# Substitutions in a nanobody designed against a stress-response A/B barrel protein

The target is a stress-response A/B barrel domain-containing protein from Umbelopsis, or possibly one domain of it.

Target sequence: MTVVHVVLVKFKAEVGEAMKQELCNKVVSLKDVIPGIIKASAGKNFSDRSKGFEWGWVFEHTSKKDLDDYAVHPAHQEFVKLLGNYRTDILAFDYEI

Starting nanobody, numbered sequentially along the chain: QVQLVESGGGSVQAGGSLRLSCAASGSLDNLLIEGWYRQAPGKQRELVAAIWNGIVKVYADFVKGRFTISRDNAKNTVYLQMNSLKPEDTAVYYCKAILYIPGIPGGSDDYWGQGTQVTVSS

The two are predicted to dock like this:
Amino acid sequence: MTVVHVVLVKFKAEVGEAMKQELCNKVVSLKDVIPGIIKASAGKNFSDRSKGFEWGWVFEHTSKKDLDDYAVHPAHQEFVKLLGNYRTDILAFDYEI
Amino acid sequence: QVQLVESGGGSVQAGGSLRLSCAASGSLDNLLIEGWYRQAPGKQRELVAAIWNGIVKVYADFVKGRFTISRDNAKNTVYLQMNSLKPEDTAVYYCKAILYIPGIPGGSDDYWGQGTQVTVSS
Repeated sequence: MTVVHVVLVKFKAEVGEAMKQELCNKVVSLKDVIPGIIKASAGKNFSDRSKGFEWGWVFEHTSKKDLDDYAVHPAHQEFVKLLGNYRTDILAFDYEI
Repeated sequence: QVQLVESGGGSVQAGGSLRLSCAASGSLDNLLIEGWYRQAPGKQRELVAAIWNGIVKVYADFVKGRFTISRDNAKNTVYLQMNSLKPEDTAVYYCKAILYIPGIPGGSDDYWGQGTQVTVSS
């Protein structure tokens, strides 16, 4: 079963658009180096029902195991550490298709 | 136009060593040399090694400690040191870079080198 991994973030007030876009570029680039990622995309919210979440990304993984392996992968862990310098809140939502 | 230039390929006996280099022939701030892929005849191109975000080294399972990827920031050059080469390492090795386009979150173009032949004889 394909897994869809949805992540939404809020950023610190002082974080500019260029950095937010750079973080999106970095997270999407994980698909090149972490196995089991079918698709990855990121973008800026344009709706008014987001409860303050500004940006997010969506990954498709080949299985729950591949999502678990993604979570502990060194490249992902380095991304999470980097993101932590800029974000104030994060929400993850996972489902099977 | 940006080009990736690979060098260091060639023929060696099993157990030998080669060092591959990849450099960009242009100046683009948004270009990141990611690493190396290989393709043997009749097979799909596969990841060999990468440096994610210039920091995290990632290796394919078949490398088993034999190859080392590194980067020289001053030269904007990525290297692949290949030791203990085996006949099954015979392939064309390609350098890959990613060009990130400002204003398009997560959008990128892949840039590939022309490839360098590595041949390992038994």

Every structure and outcome here was predicted by a model, and none was measured in an experiment.

## E34D and I55P

The first variant shortened the binder's Glu34, a CDR1 residue that lay against the like-charged target Asp32. It also put proline at Ile55 in CDR2, which touched target Glu78. The binding prediction was a large loss, with no reliable pose. Aspartate kept the charge conflict and proline may have distorted CDR2, but their effects could not be separated.

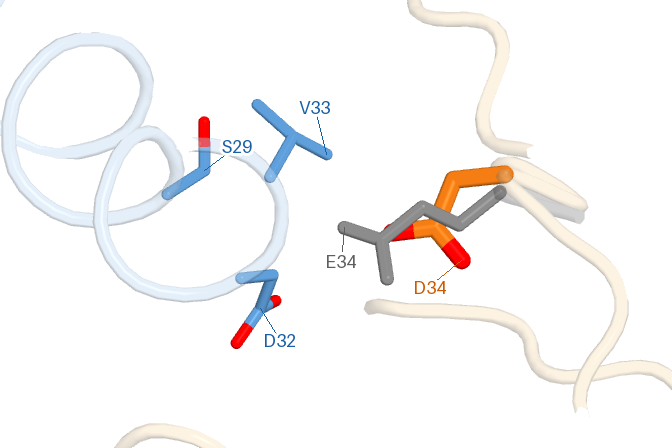
E34D overlaid on the earlier pose near target Ser29, Asp32 and Val33, with the old side chain gray, the new one orange and target residues blue. These views use one predicted model apiece and draw its polar contacts as dashes; the discussion ignores those that don't recur across predictions.

## V58P and I104P

The binder's Val58 in CDR2 rested on target Val33 and His73, while Ile104 in CDR3 grazed Gln21 and Asn25. With proline at both positions, the modelled interaction lost much of its strength against the starting design. No convincing pose emerged. Proline restricts the backbone and removes an amide hydrogen, which either site may have tolerated poorly.

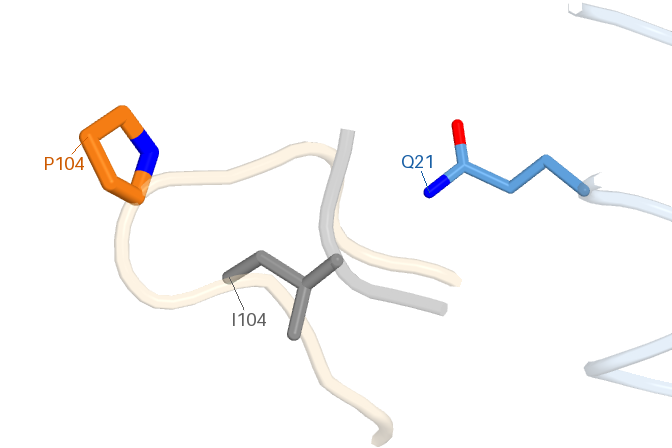
I104P overlaid on the earlier pose beside target Gln21.

## P102A and P105T

These substitutions removed two CDR3 prolines: Pro102, which had no stable contact, and Pro105, which sat against target Gln21, Cys24 and Trp55. With both included, the binder was expected to fall far short of the starting design. Its placement became uncertain, perhaps because the loop lost stiffness or the packing of the Pro105 ring.

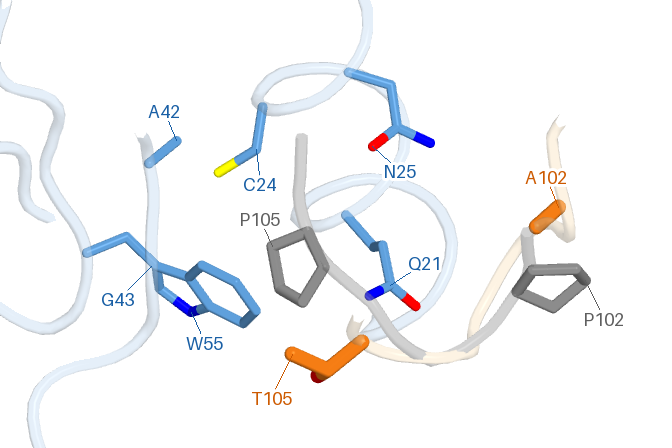
P105T and P102A overlaid on the earlier pose near target Gln21, Cys24, Asn25 and Trp55.

## P102L and I104E

Here leucine replaced the binder's noncontacting Pro102, and glutamate replaced Ile104, which only brushed target Gln21 and Asn25. Given this pair, the binder was predicted to bind much worse, and the model could not place it reliably. Such sparse original contacts explained little, though a change in CDR3 shape was possible.

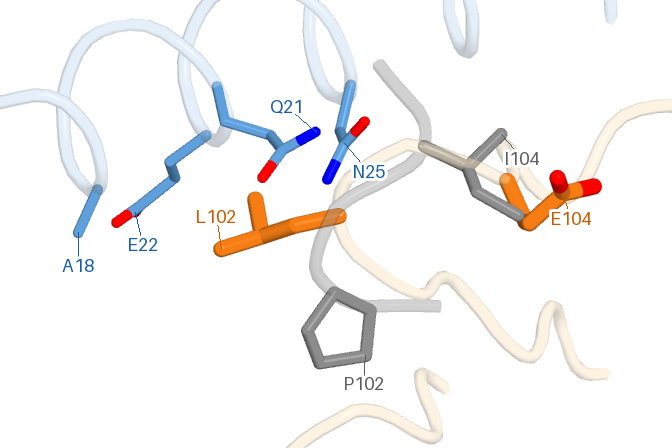
I104E and P102L overlaid on the earlier pose near target Ala18, Gln21, Glu22 and Asn25.

## S108Q and D109I

Neither Ser108 nor Asp109, further along CDR3, made a lasting contact with the target. The computed verdict on replacing them was a large gain, and this variant became the best design so far.

Gln108 hydrogen-bonded to target Asp32, while Ile109 stayed out of contact. The binder's Tyr37 also gained a hydrogen bond to the Asp32 backbone, and its Leu47 settled against target Val33. Glutamine's longer reach may have helped, as may removing a negative charge from a loop facing an acidic residue. Neither substitution was tried alone.

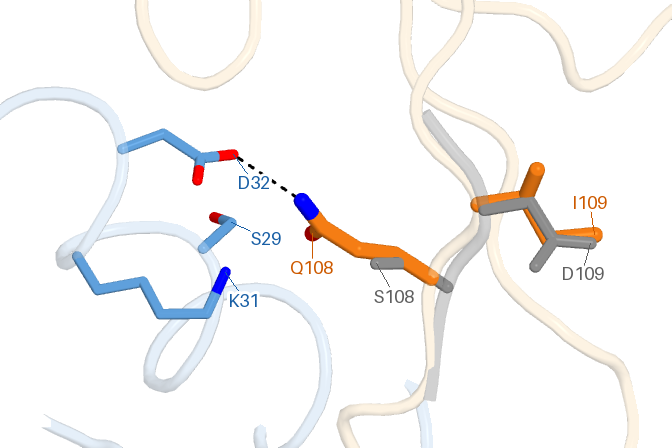
S108Q and D109I near target Ser29, Lys31 and Asp32.

## W52K and Q108I

The binder's Trp52 in CDR2 lay against target Lys26, Leu30, Val33, Ala75, Glu78 and Phe79, and hydrogen-bonded to Ser29. It became lysine, while Gln108, the partner of target Asp32, became isoleucine. The predicted interaction was far weaker than in the best design so far, with no dependable pose. Lysine probably could not replace a broad ring between two helices, and isoleucine has no side-chain hydrogen-bond donor.

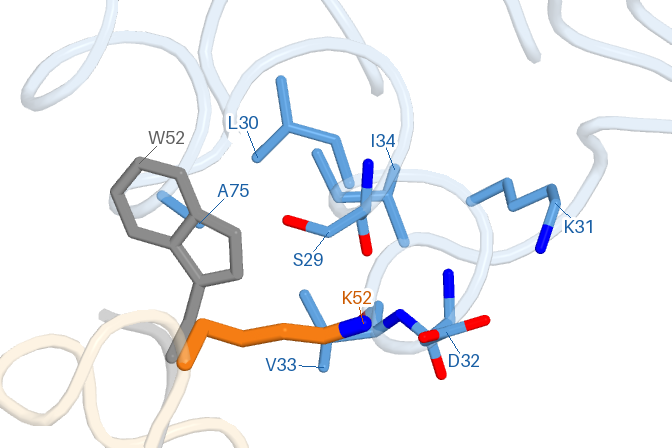
W52K overlaid on the earlier pose near target Ser29, Leu30, Val33 and Ala75.

## G106N and G107L

In CDR3, the backbone of Gly106 hydrogen-bonded to target Asn25, which Gly107 touched lightly. With side chains added to both, the binder was expected to trail the best design so far by a wide margin.

Asn106 only skimmed target Gln21, Asn25 and Ala42, and Leu107 skimmed Asn25. The hydrogen bond disappeared, along with the binder's packing of Pro105 on Cys24 and Trp55 and of Glu34 on Asp32. The loop may have needed backbone angles that glycine adopts most easily.

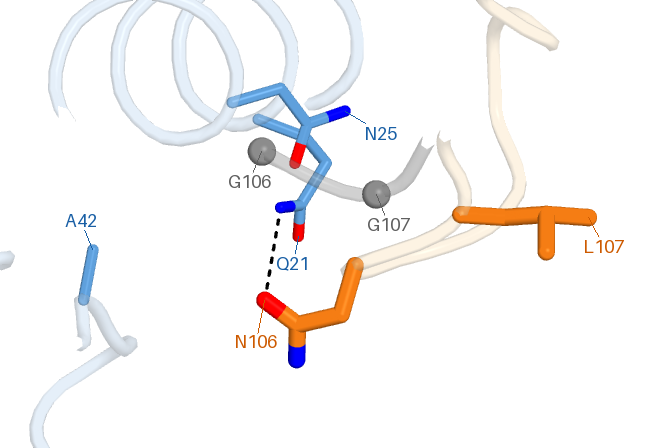
G106N and G107L near target Gln21, Asn25 and Ala42, with the old binder overlaid on the new pose.

## I101L

Ile101 in CDR3 had no consistent target contact. Given leucine there, the binder was predicted to bind better, and this became the best design so far.

The Leu101 backbone hydrogen-bonded to target Asn25, as did that of Gly107. The binder's Tyr100 gained packing on Lys26 and a hydrogen bond to Ser29, although Pro105 left Cys24. Moving the side-chain branch away from the backbone probably let the loop settle more comfortably along the helix.

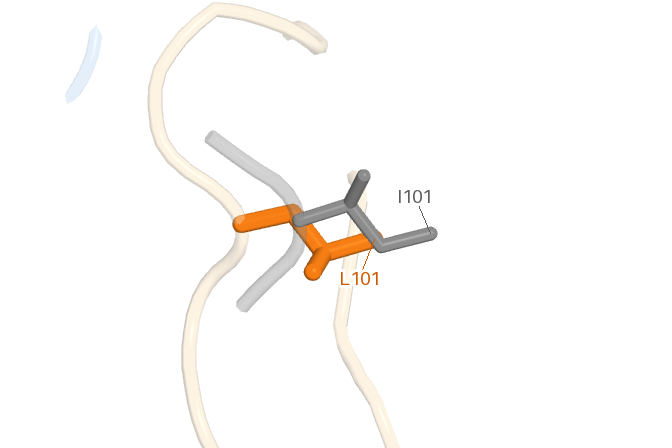
I101L, with no target residue close enough to be drawn.

## V58I and P102V

This variant enlarged the binder's Val58, which touched target Val33 and His73, and put valine at the noncontacting Pro102. The binding prediction was a loss, so both were set aside.

Ile58 kept the same partners, and Val102 found none. The binder's Glu34 gained contact with target Val33 while Leu47 lost it. The extra bulk may have nudged the packing there, though the CDR3 substitution could also have been responsible.

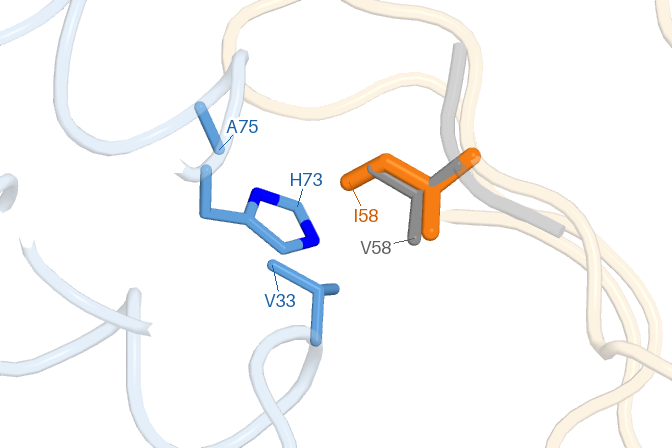
V58I beside target Val33, His73 and Ala75.

## W52I and G103L

Isoleucine replaced the binder's Trp52, which spanned the target helices bearing Leu30 and Phe79. Leucine replaced Gly103, a CDR3 residue that grazed target Gln21. The modelled interaction lost a great deal of strength, and no trustworthy pose remained. Isoleucine is hydrophobic but lacks tryptophan's area and its hydrogen bond to Ser29. Losing the glycine may have added to the cost.

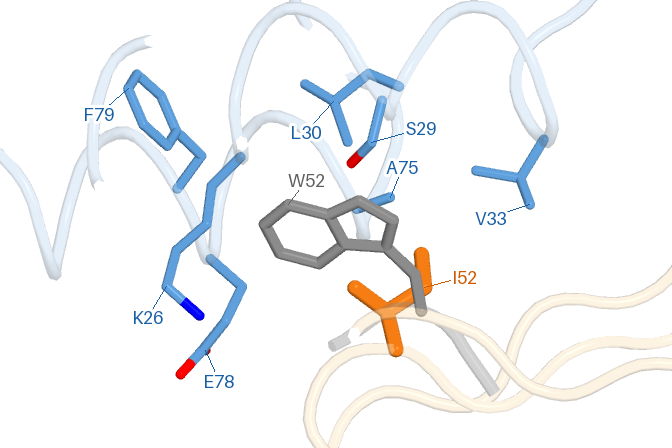
W52I among target Lys26, Ser29, Leu30, Val33, Ala75, Glu78 and Phe79.

## V56W and Q108R

The binder's Val56 in CDR2 sat against target Pro74, Ala75 and Glu78, and Gln108 hydrogen-bonded to Asp32. Carrying tryptophan and arginine instead, the binder was expected to do far worse than the best design so far. The model settled on no clear pose. Arginine could in principle pair with Asp32, but any benefit may have been swamped by crowding at position 56.

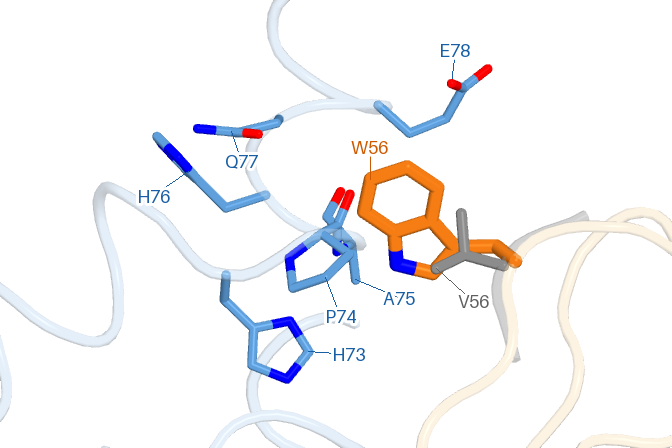
V56W overlaid on the earlier pose near target His73, Pro74, Ala75 and Glu78.

## I55V

By this point the binder's Ile55 only just reached target Glu78. Trimmed to valine, it gave a binder predicted to bind much worse. Val55 made no regular contact, but losing so faint a touch did not explain the size of the drop.

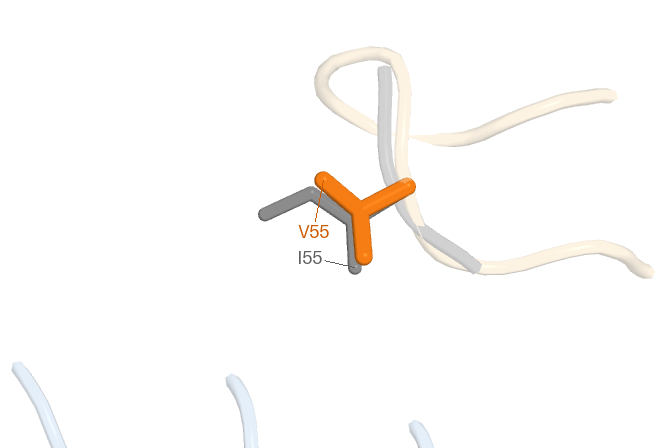
I55V with the old binder overlaid on the new pose and no target residue close enough to be drawn.

## E34N and Y100N

The binder's Glu34 still lay against the like-charged target Asp32. Tyr100 in CDR3 covered Asn25, Lys26 and Ser29 and hydrogen-bonded to the last of these. The computed result of making both asparagine was essentially no change, and the best design so far stayed in place.

Asn34 made no stable contact, while Asn100 touched and hydrogen-bonded to target Asn25. In CDR1, Leu32 gained packing on target Lys26, and Ile33 on Ser29 and Asp32. The binder's Glu34 and Asp110 no longer posed charge conflicts with Asp32, but its Lys96 lost a salt bridge to that residue and Leu47 left target Val33. Gains and losses apparently balanced.

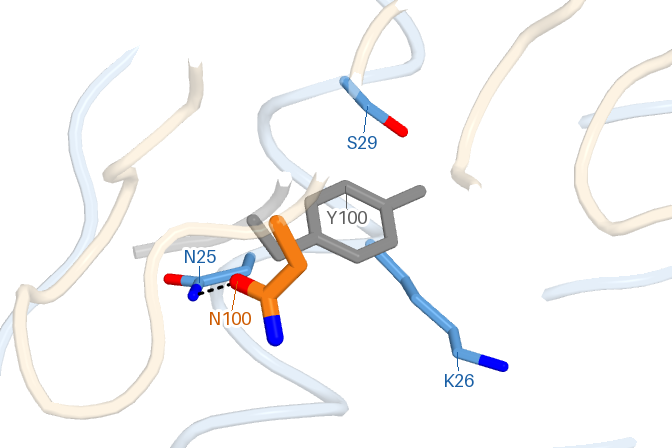
Y100N beside target Asn25, Lys26 and Ser29.

## E34M and Y100H

The same binder residues, Glu34 by target Asp32 and Tyr100 along the Asn25 helix, next became methionine and histidine. The predicted interaction roughly kept its strength, and the pair was not carried forward.

Met34 had no lasting partner. His100 lay against target Glu22 and Asn25, hydrogen-bonding to the latter. Again the binder's Leu32 and Ile33 gained helix contacts and the charge conflicts eased, while the Lys96 salt bridge and Leu47 packing vanished. This suggested a similar trade.

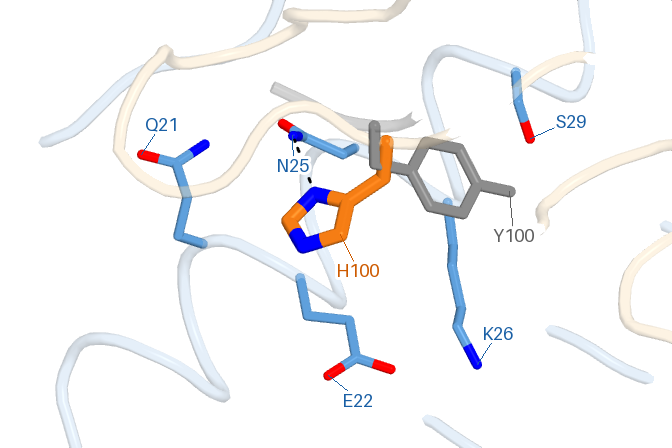
Y100H near target Gln21, Glu22, Asn25, Lys26 and Ser29.

## V58H

Histidine alone replaced the binder's Val58, which rested on target Val33 and His73. With it, the binder was expected to lag far behind the best design so far, and its pose was unresolved. A larger, polar ring probably fitted badly here, consistent with a preference for something small and nonpolar.

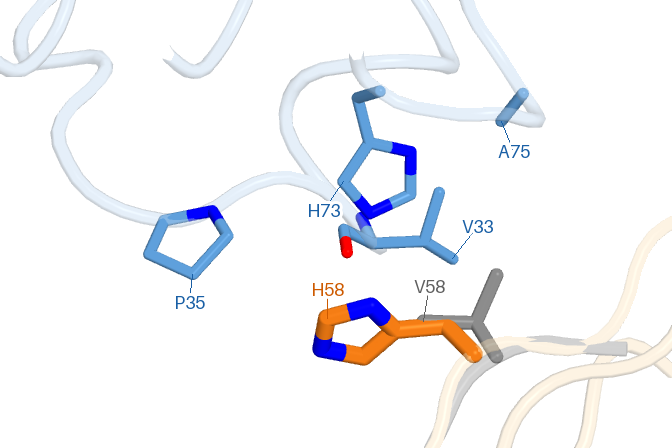
V58H overlaid on the earlier pose near target Val33, Pro35, His73 and Ala75.

## V56I

This substitution added one carbon to the binder's Val56, beside target Pro74, Ala75 and Glu78. Predicted binding became much worse. Ile56 touched the same residues, so the contacts offered no explanation. Together with the tryptophan variant, it hinted at little spare room.

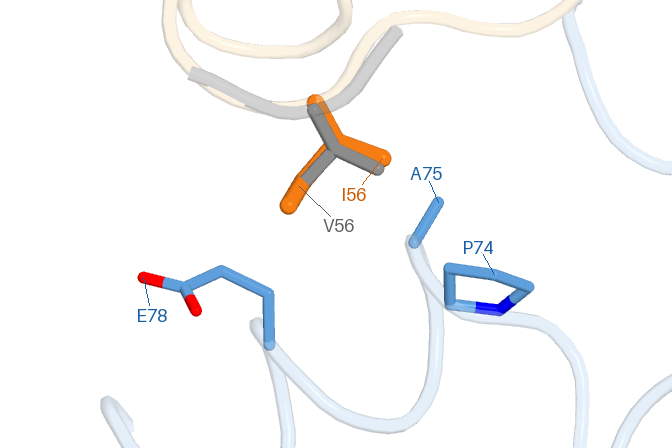
V56I against target Pro74, Ala75 and Glu78.

## I104Y

The binder's Ile104 made only glancing contact with target Gln21 and Asn25. The binding prediction for tyrosine there was a large loss.

Tyr104 came no closer, and its neighbours suffered: Tyr100 lost packing on target Ser29, Leu101 its backbone hydrogen bond to Asn25, and Pro105 its contact with Trp55. Since the proline and glutamate variants also fared poorly, isoleucine may have helped shape the loop.

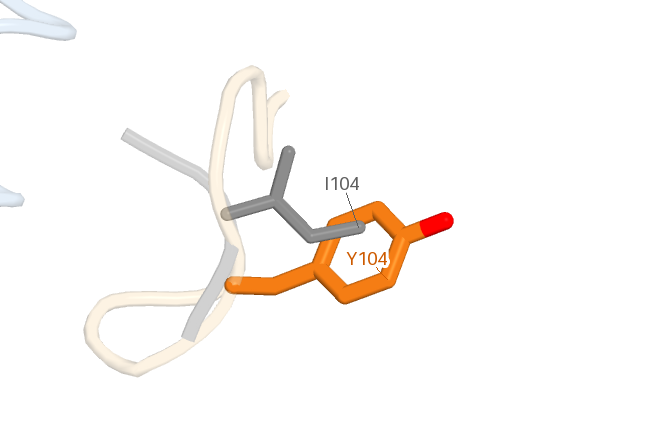
I104Y with the old binder overlaid on the new pose and no target residue close enough to be drawn.

## V58M and P105Y

Methionine replaced the binder's Val58, next to target Val33 and His73. Tyrosine replaced Pro105, which now lay on target Gln21, Gly43 and Trp55. The modelled interaction weakened sharply, leaving no credible pose. Both new side chains were larger, and either could have overfilled its site.

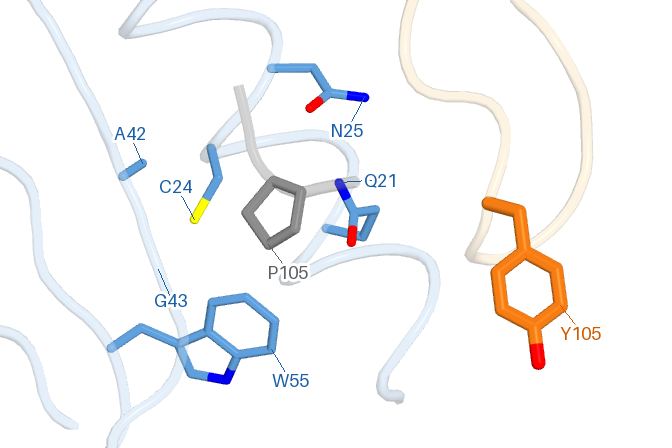
P105Y overlaid on the earlier pose near target Gln21, Gly43 and Trp55.

## I98S and P102V

In CDR3, Ile98 brushed target Asp32, and Pro102 still had no stable contact. With serine and valine in their places, the binder was expected to outbind the best design so far, and both were kept.

The pose shifted. Ser98 had no regular partner, but Val102 packed against target Cys24, Val28 and Ala42, and its backbone hydrogen-bonded to Gln21 and Asn25. The binder's Leu32 gained contact with Lys26, and its Ile33 with Ser29 and Val33. Glu34 escaped its charge conflict, while Tyr37 and Leu47 lost their holds on the target.

Unlike proline, valine has a backbone amide hydrogen to donate. Yet P102V had found no contact when paired with V58I, so its fit seemed to depend on context, perhaps on the smaller residue at 98.

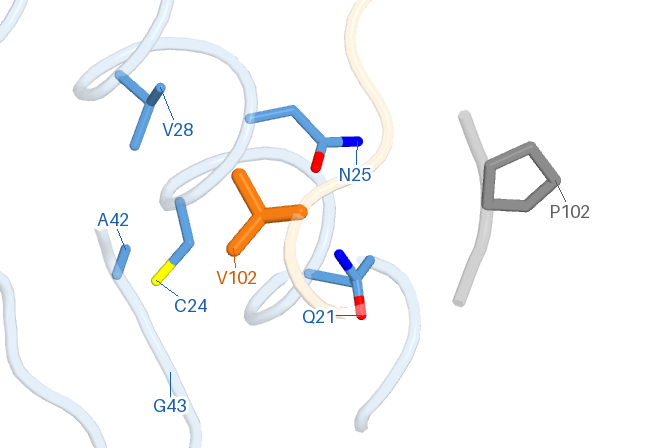
P102V near target Gln21, Cys24, Asn25, Val28 and Ala42, with the old binder overlaid on the new pose.

## What the predictions favor for this target

The best design overall carried I98S, I101L, P102V, S108Q and D109I, all in CDR3. It had a confidently modelled interface and was predicted to bind far better than the starting nanobody.

Final sequence: QVQLVESGGGSVQAGGSLRLSCAASGSLDNLLIEGWYRQAPGKQRELVAAIWNGIVKVYADFVKGRFTISRDNAKNTVYLQMNSLKPEDTAVYYCKASLYLVGIPGGQIDYWGQGTQVTVSS

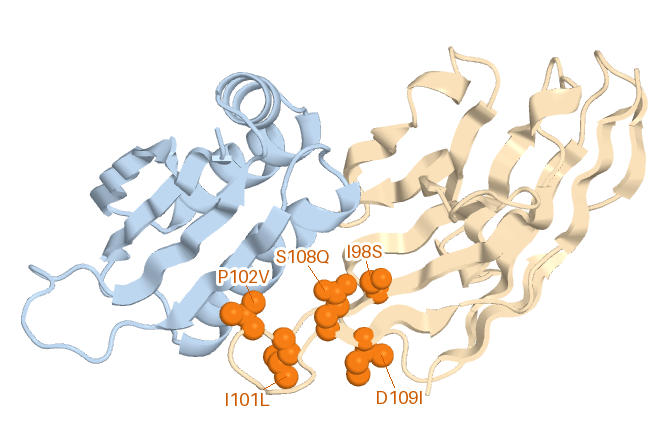
The final complex, with the target pale blue, the binder pale orange and side chains that differ from the start as orange spheres.

In CDR2, the predictions favored keeping the original residues: a broad aromatic Trp52 between the target's helices, polar Asn53 hydrogen-bonding to Lys26, and Ile55 by Glu78. Compact valines suited position 56, against target Pro74 and Ala75, and position 58, against Val33. CDR1 added hydrophobic packing through Leu32 and Ile33.

In CDR3, they favored a backbone able to hydrogen-bond to target Gln21 and Asn25, with leucine at 101 and, alongside Ser98, a small hydrophobic residue at 102 facing Cys24, Val28 and Ala42. A neutral, polar Gln108 reached target Lys31 and Asp32. Position 100 accepted other hydrogen-bonding side chains, at least when Glu34 changed too.

The changes to avoid, on these predictions, were replacing Trp52, enlarging Val56 or Val58, shortening Ile55, and disturbing the glycine-rich stretch from 103 to 107, though several were seen only in pairs. Even residues that scarcely touched the target appeared to matter, probably by setting the shape of their loop.